# Fitting an antibody to a helix-and-loop patch on a Caulobacter protein

How does an antibody cover nonpolar side chains when charged residues and polar backbone lie right beside them? That was the problem posed by this site on a chemoreceptor zinc-binding domain-containing protein from Caulobacter, where two alanine-bearing helices flank a loop carrying arginine and aspartate.

Target sequence: MDFLEQTQFHNRICDTLETAMADGRTVDAAAVRAERTCAAGQWLHGEGHRRMPGSHLHLHCLEAHRDFHRIAGQVADQINRGAVADARRAVRNGGALAGAKADLAAAFRKLRVAMETSAG

Starting antibody Fv: VH: QVQLVQSGAEVKKPGASVKVSCKASGYTFIYYAIHWVRQAPGQGLEWMGYISPYSGETNYHQNFKDRVTMTRDTSISTAYMELSRLRSDDTAVYYCARPNEPFFPLSPFDPWGQGTTVTVSS VL: DIVMSQSPSSLSASVGDRVTITCKSSQSLYVRESGKNYLAWYQQKPGKSPKLLIYWASTRASGVPDRFSGSGSGTDFTLTISSLQPEDFATYYCQQTGRGVTFGQGTKLEIK

In silico complex, binder last:
């Protein structure tokens, strides 16, 4: 898995939600919420699990990734039903989505370093 | 490259149903809606609705909601449109089309499928 | 539904001509927050599927020649072909995606 590309992909989901909020556009919230079907989710539940059995870094990354998609999906739902104030609060500095984005980026970074260190 | 490839031409009698397929390739199928648009001979484009492939949720134009069913099979990246109780004025070319942006179902369409001719005659 | 009206319904022109096609919507397609108009233009050649030319009123789609341009805002939009080529004779459709999806009735461009 390319951790930088996956960080950028998840950052793009956030940019998509900010655009939808600004434009009043409908977002496919179910697709945004889809944790297991994105490339990172597939890797974390498959190969990543096999390569790092019992790893607390792997488990933490799984949880951060799942939380990101859950929160992003909630923001998408808020946008779609016109709850723009709640959505804006979540995306701003200190909000739930901003925190989930930062946590996921950090989790990807730690897991990448751990895999590089154990490779040698 | 992003591509939508549709099933072949159909000839039907009034009262029958038709099911047109649209196979997607070159992109992540579940992130983009699939729209259906038809064009009767010598006429303009008529939007029928769309499906969100991840959830299977649909949004049908009022004129078709009682007769159209849109489905998909994500394992083969294929969307389907079924139109029931066919009439002679359902004779048209039926297109599938994809929004040009992921996650935004109401975005401009790029690409379109090649079209499927459905002829309804007694 | 938002009604989309194109003008003219058909026209004849010569290679090299400047051609304009207009599209009017029954409601504004402008979104102040983004500064965008949710209006697109498509080209459809005989026997072919439509091809996206312009979106957001004025953004040219990838691979579209720069003789095609879009302009307008709110309810009034224009597609311009600055120097008509033989391959440009086609039917042109405008589309709104601000509230559902609606197409204009089409403008057939024929070569004299």
């Amino acid at each position: 898995m390319d951790f930088l590309e996956q960080t950028q992909f998840h950052n793009r989901i956030c940019d998509t939600l900010e655009t939808a909020m600004a434009d009043g556009r409908t977002v496919d919230a179910a697709a945004v919420r889809a944790e297991r079907t994105c490339a990172a989710g597939q890797w974390l539940h498959g190969e990543g699990h096999r390569r790092m059995p019992g790893s607390h870094l792997h488990l933490h990354c799984l949880e951060a990734h799942r939380d990101f998609h859950r929160i992003a999906g909630q923001v998408a739902d808020q946008i779609n039903r016109g709850a723009v104030a709640d959505a804006r609060r979540a995306v701003r500095n200190g909000g739930a989505l901003a925190g989930a984005k930062a946590d996921l980026a950090a989790a990807f970074r730690k897991l990448r370093v751990a895999m590089e260190t154990s490779a040698g | 490259q992003v591509q939508l490839v549709q099933s072949g031409a159909e000839v039907k009698k009034p009262g029958a149903s038709v099911k047109v397929s649209c196979k997607a390739s070159g992109y992540t199928f579940i992130y983009y809606a699939i729209h259906w648009v038809r064009q009767a001979p010598g006429q303009g484009l008529e939007w029928m609705g769309y499906i969100s492939p991840y959830s299977g949720e649909t949004n049908y134009h009022q004129n078709f909601k009682d007769r159209v069913t849109m489905t998909r099979d994500t394992s083969i990246s294929t969307a389907y449109m079924e139109l029931s109780r066919l009439r002679s004025d359902d004779t048209a070319v039926y297109y599938c089309a994809r929004p040009n942006e992921p996650f935004f179902p109401l975005s401009p369409f790029d690409p379109w499928g090649q079209g499927t001719t459905v002829t309804v005659s007694s | 539904d938002i009604v989309m009206s194109q003008s003219p319904s058909s026209l004849s022109a010569s290679v090299g001509d400047r051609v304009t096609i207009t599209c009017k919507s029954s409601q504004s397609l402008y979104v102040r927050e983004s500064g965008k108009n949710y209006l697109a233009w498509y080209q459809q050649k005989p026997g072919k599927s439509p091809k996206l030319l312009i979106y957001w009123a004025s953004t040219r789609a990838s691979g579209v020649p720069d003789r095609f341009s879009g302009s307008g805002s709110g309810t009034d939009f224009t597609l311009t072909i600055s120097s008509l080529q033989p391959e440009d004779f086609a039917t042109y459709y405008c589309q709104q995606t601000g509230r559902g999806v609606t197409f204009g009735q089409g403008t057939k461009l024929e070569i004299k």

All structures were modeled, and the effects on binding are predictions that no experiment has tested. Residues are numbered sequentially along each chain, without an antibody numbering scheme. Each mutant was made from the template, meaning the best design so far.

## Heavy-chain loops around the target's D28

The first mutant, P to L at heavy-chain position 105 in CDR-H3, brought a large predicted gain. Proline had only grazed the target's T26 and D28. Leucine packed against V27 and D28 and formed a backbone-to-backbone hydrogen bond with T26. Proline has no backbone NH to donate, so both the new backbone chemistry and the packing may have helped. This mutant became the template.

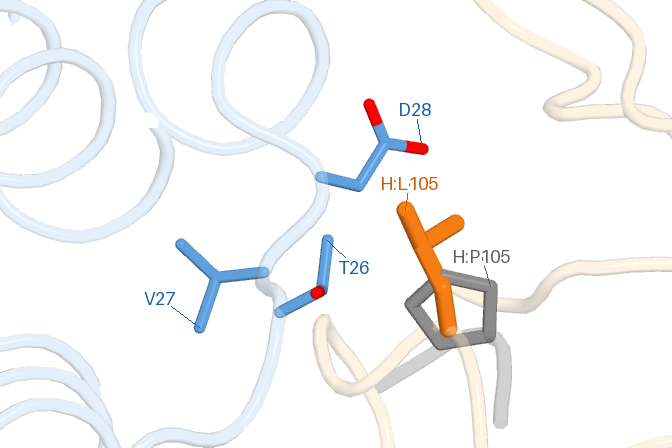
P to L at heavy-chain position 105, with the old side chain gray, the new one orange, and target T26, V27 and D28 blue. In every panel, a dashed line is a polar contact in that particular model; only those that persist from model to model count as bonds in the text.

In CDR-H2, Y to S at heavy-chain position 54 scored above the template and was also kept. Tyrosine had rested on the target's A30, A31 and A34. Serine retained the first two contacts and hydrogen-bonded to D28 and the backbone of A31. A small residue may simply have fitted better against this helix.

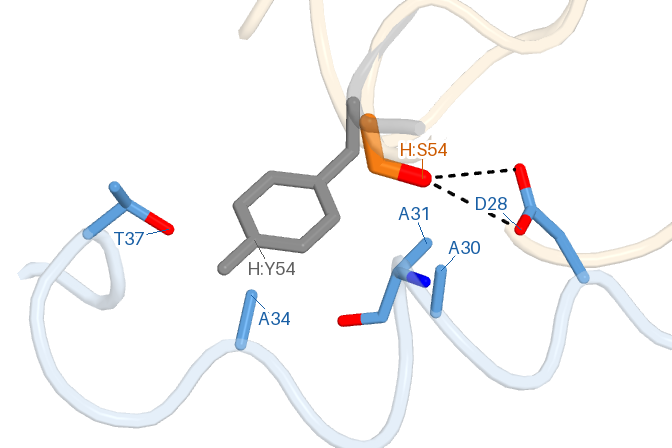
Y to S at heavy-chain position 54, beside target D28, A30, A31 and A34.

## The helical faces and their rim

Changing Y to N at light-chain position 38 left the prediction about level. Tyrosine had hydrogen-bonded to the target's D23 and lain against D23 and R25, whereas asparagine made no lasting contact. Those interactions appeared dispensable.

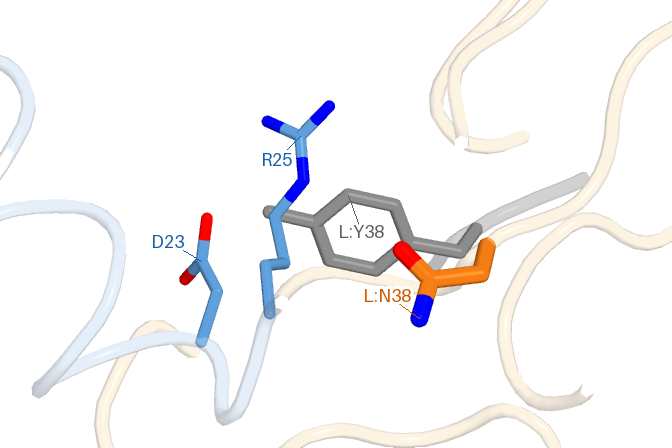
Y to N at light-chain position 38, near target D23 and R25.

F to E at heavy-chain position 104 gave a predicted loss. The ring had nestled among the target's T16, T19, A20 and R25, but glutamate only brushed T16. The salt bridge from heavy-chain E101 to target R25 gave way to one with target R12, and heavy-chain L105 lost its backbone hydrogen bond. A carboxylate was probably a poor match for the methyl and methylene groups here.

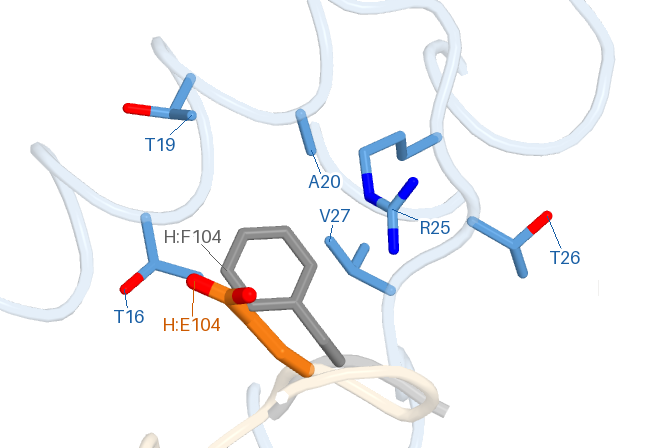
F to E at heavy-chain position 104, among target T16, T19, A20 and R25.

With E to N at light-chain position 33, the mutant roughly tied the template. Both residues touched the target's A22, and asparagine added a hydrogen bond to its backbone without evident benefit.

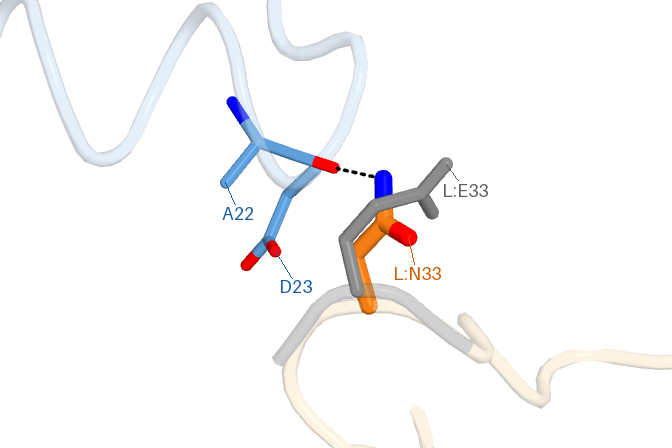
E to N at light-chain position 33, beside target A22 and D23.

S to F at heavy-chain position 55 scored below the template. Phenylalanine settled on the target's A30, which serine had only skimmed. However, heavy-chain S54 rearranged its hydrogen bonds, and heavy-chain E57 came close to the target's D28. The bulky ring may have shifted the loop, bringing two negative charges together.

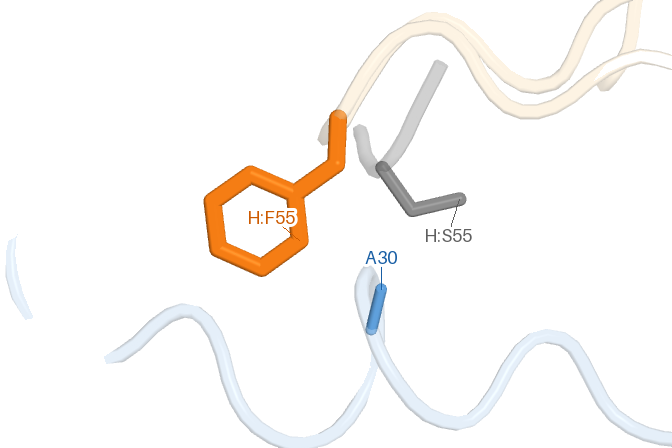
S to F at heavy-chain position 55, next to target A30.

F to L at heavy-chain position 103 made little predicted difference. Leucine gave up the target's F9 and I13 but kept T16, A31, V32 and the backbone hydrogen bond with D28, while neighboring heavy-chain residues picked up contacts. A smaller hydrophobic side chain seemed sufficient, though the template retained phenylalanine.

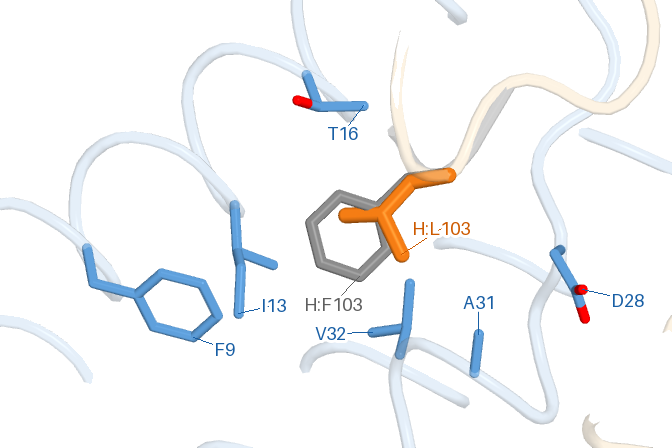
F to L at heavy-chain position 103, among target F9, I13, T16, A31 and V32.

V to T at light-chain position 31 was essentially neutral. Threonine lay against the target's D23 as valine had and added a hydrogen bond, which perhaps only replaced one made with water.

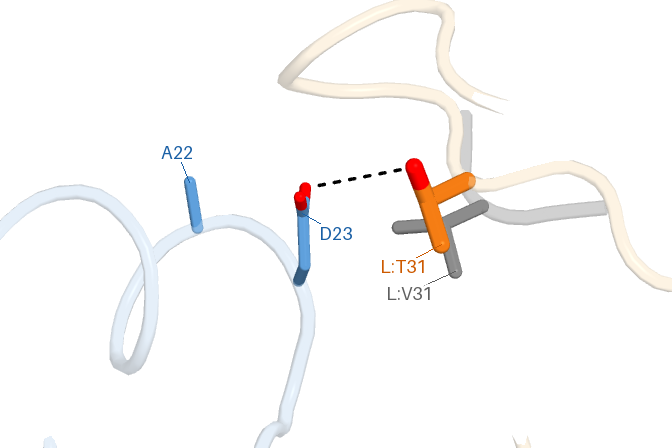
V to T at light-chain position 31, near target A22 and D23.

F to H at heavy-chain position 103 produced a large predicted loss. Histidine lost the target's T16 but preserved F9, I13, A31, V32 and the D28 backbone bond, so the contacts alone explained little. Since leucine had been tolerated, the likely cost was burying polar ring nitrogens in nonpolar surroundings.

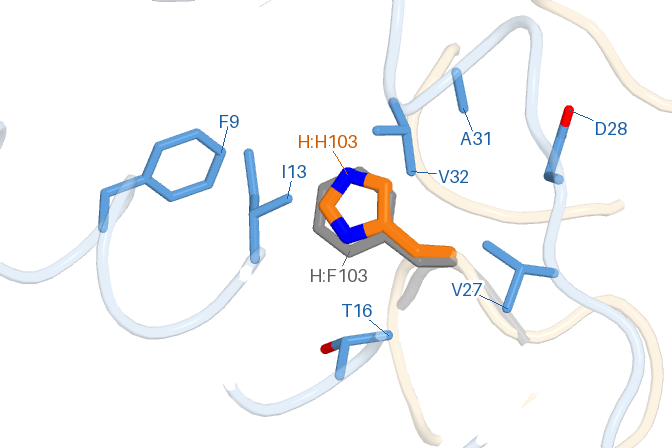
F to H at heavy-chain position 103, with target F9, I13, T16, A31 and V32.

In CDR-H1, Y to R at heavy-chain position 31 scored on a par with the template. Arginine leaned on the target's F9 as tyrosine had, its flat guanidinium group possibly standing in for the ring.

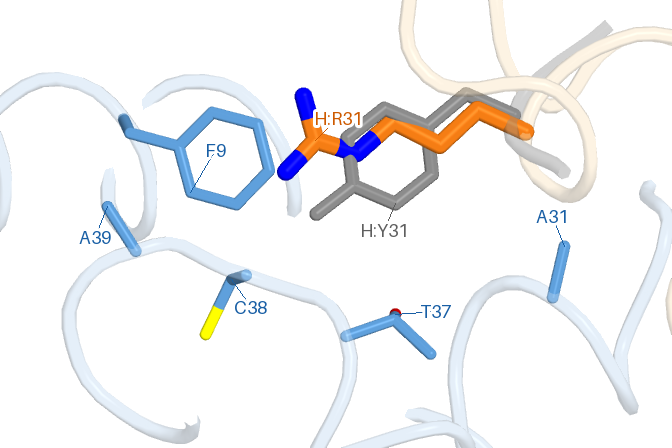
Y to R at heavy-chain position 31, near target F9, T37 and C38.

## CDR-H3 beside the target's R25

The mutant with F to T at heavy-chain position 104 fell below the template. Of the ring's contacts, only a faint touch on the target's T16 remained. Heavy-chain E101 lost its salt bridge to target R25, and heavy-chain L105 its backbone bond to target T26. Threonine was probably too small to fill the space and support the loop.

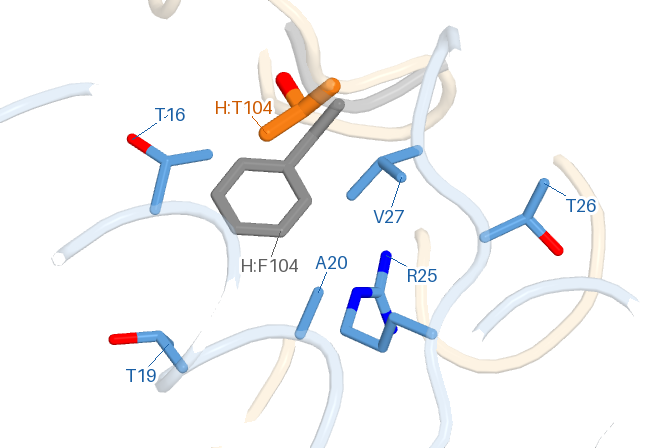
F to T at heavy-chain position 104, beside target T16, R25 and T26.

Changing F to Y at heavy-chain position 104 led to a predicted loss as well. Tyrosine stayed against the target's T16, A20 and R25 and hydrogen-bonded to the T16 backbone, but lost T19. Together with glutamate and threonine, this suggested a preference for a large, wholly nonpolar side chain.

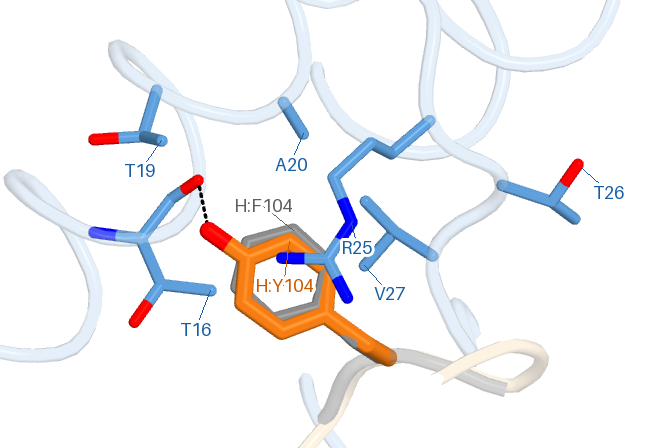
F to Y at heavy-chain position 104, among target T16, T19, A20 and R25.

S to T at heavy-chain position 107 scored below the template. Serine had lightly touched the target's R25, while threonine had no consistent partner. The heavy-chain E101 salt bridge and L105 backbone bond again disappeared, suggesting that one extra methyl group disturbed how CDR-H3 sat.

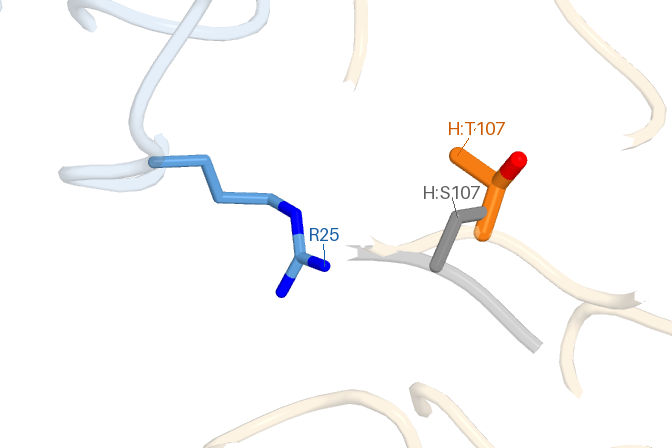
S to T at heavy-chain position 107, next to target R25.

## The outer loops

S to G at heavy-chain position 54 came out about even. Serine's hydrogen bonds to the target's D28 and A31 vanished, leaving a glancing contact with A30, although heavy-chain Y31 and L105 gained contacts. The earlier predicted gain here therefore probably owed more to removing tyrosine's bulk than to adding hydrogen bonds. Serine stayed in the template.

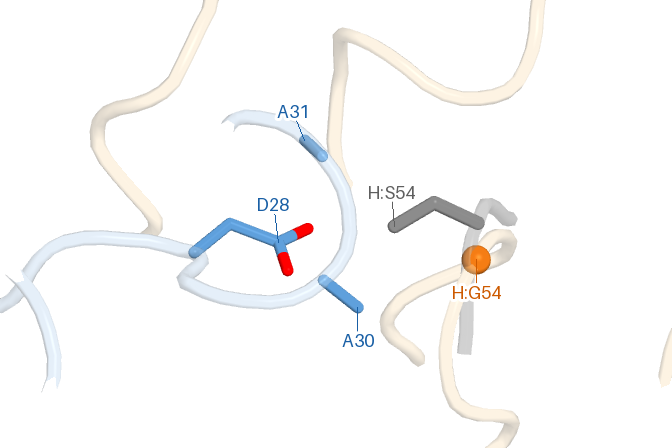
S to G at heavy-chain position 54, beside target D28, A30 and A31.

I to L at heavy-chain position 30 yielded a predicted gain and became the template. Both isomers packed against the target's T37. With leucine, neighboring heavy-chain Y31 also reached target T37 and hydrogen-bonded to the C38 backbone, while heavy-chain S54 lost its hydrogen bonds. Different branching may have seated CDR-H1 better, but the same Y31 contacts had appeared in the neutral glycine mutant, so they were not a full explanation.

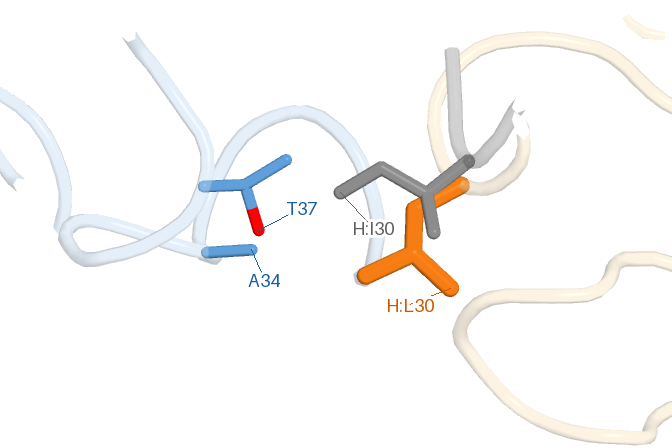
I to L at heavy-chain position 30, near target A34 and T37.

V to K at light-chain position 31 scarcely moved the prediction. Lysine touched the target's D23 as valine had, without forming a salt bridge. One did appear between light-chain E33 and target R88, with no net advantage.

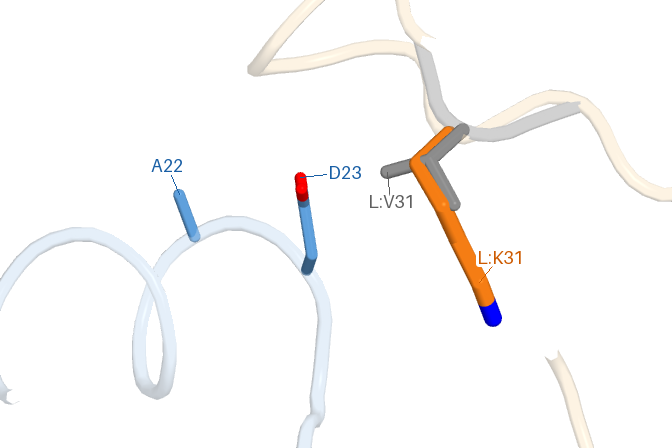
V to K at light-chain position 31, beside target A22 and D23.

For Y to K at heavy-chain position 31, the result was a predicted loss. Tyrosine in this template covered the target's F9, T37 and C38 and bonded to the C38 backbone. Lysine still met F9 and C38, but exchanged that bond and the T37 packing for a hydrogen bond to T37. It may have lacked the flat surface that tyrosine and arginine share, although arginine was tried on an earlier template.

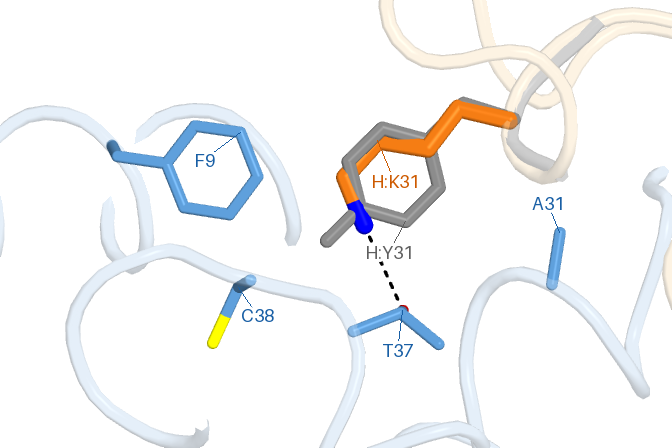
Y to K at heavy-chain position 31, with target F9, T37 and C38.

## The whole interface

The best design carried three heavy-chain changes: P to L at position 105, Y to S at position 54, and I to L at position 30. It scored far above the start, and its interface was predicted with confidence.

Its sequence: VH: QVQLVQSGAEVKKPGASVKVSCKASGYTFLYYAIHWVRQAPGQGLEWMGYISPSSGETNYHQNFKDRVTMTRDTSISTAYMELSRLRSDDTAVYYCARPNEPFFLLSPFDPWGQGTTVTVSS VL: DIVMSQSPSSLSASVGDRVTITCKSSQSLYVRESGKNYLAWYQQKPGKSPKLLIYWASTRASGVPDRFSGSGSGTDFTLTISSLQPEDFATYYCQQTGRGVTFGQGTKLEIK

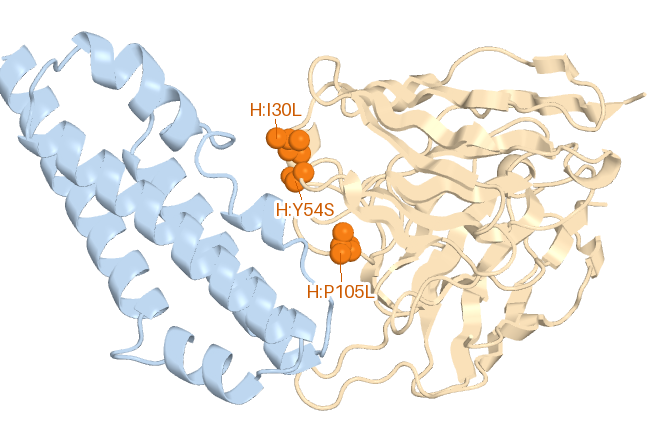
The final complex, with the target pale blue, the antibody pale orange and the changed side chains as orange spheres.

The predictions favored an interface carried by CDR-H3. Heavy-chain position 103 needed a hydrophobic side chain, either phenylalanine or leucine, and position 104 preferred phenylalanine to everything else tried. Leucine at heavy-chain position 105 supplied both packing and a backbone bond to the target's loop. That bond and the salt bridge from heavy-chain E101 to target R25 looked worth preserving, though their contributions were never separated.

Around this core, the models favored leucine at heavy-chain position 30, tyrosine or possibly arginine at 31, and a small residue at 54. The light-chain rim near the target's A22 and D23 tolerated varied side chains and did not reward extra hydrogen bonds. The choices predicted to weaken binding were all in the heavy chain: polar groups at 103 or 104, proline at 105, bulky rings at 54 or 55, threonine at 107 and lysine at 31.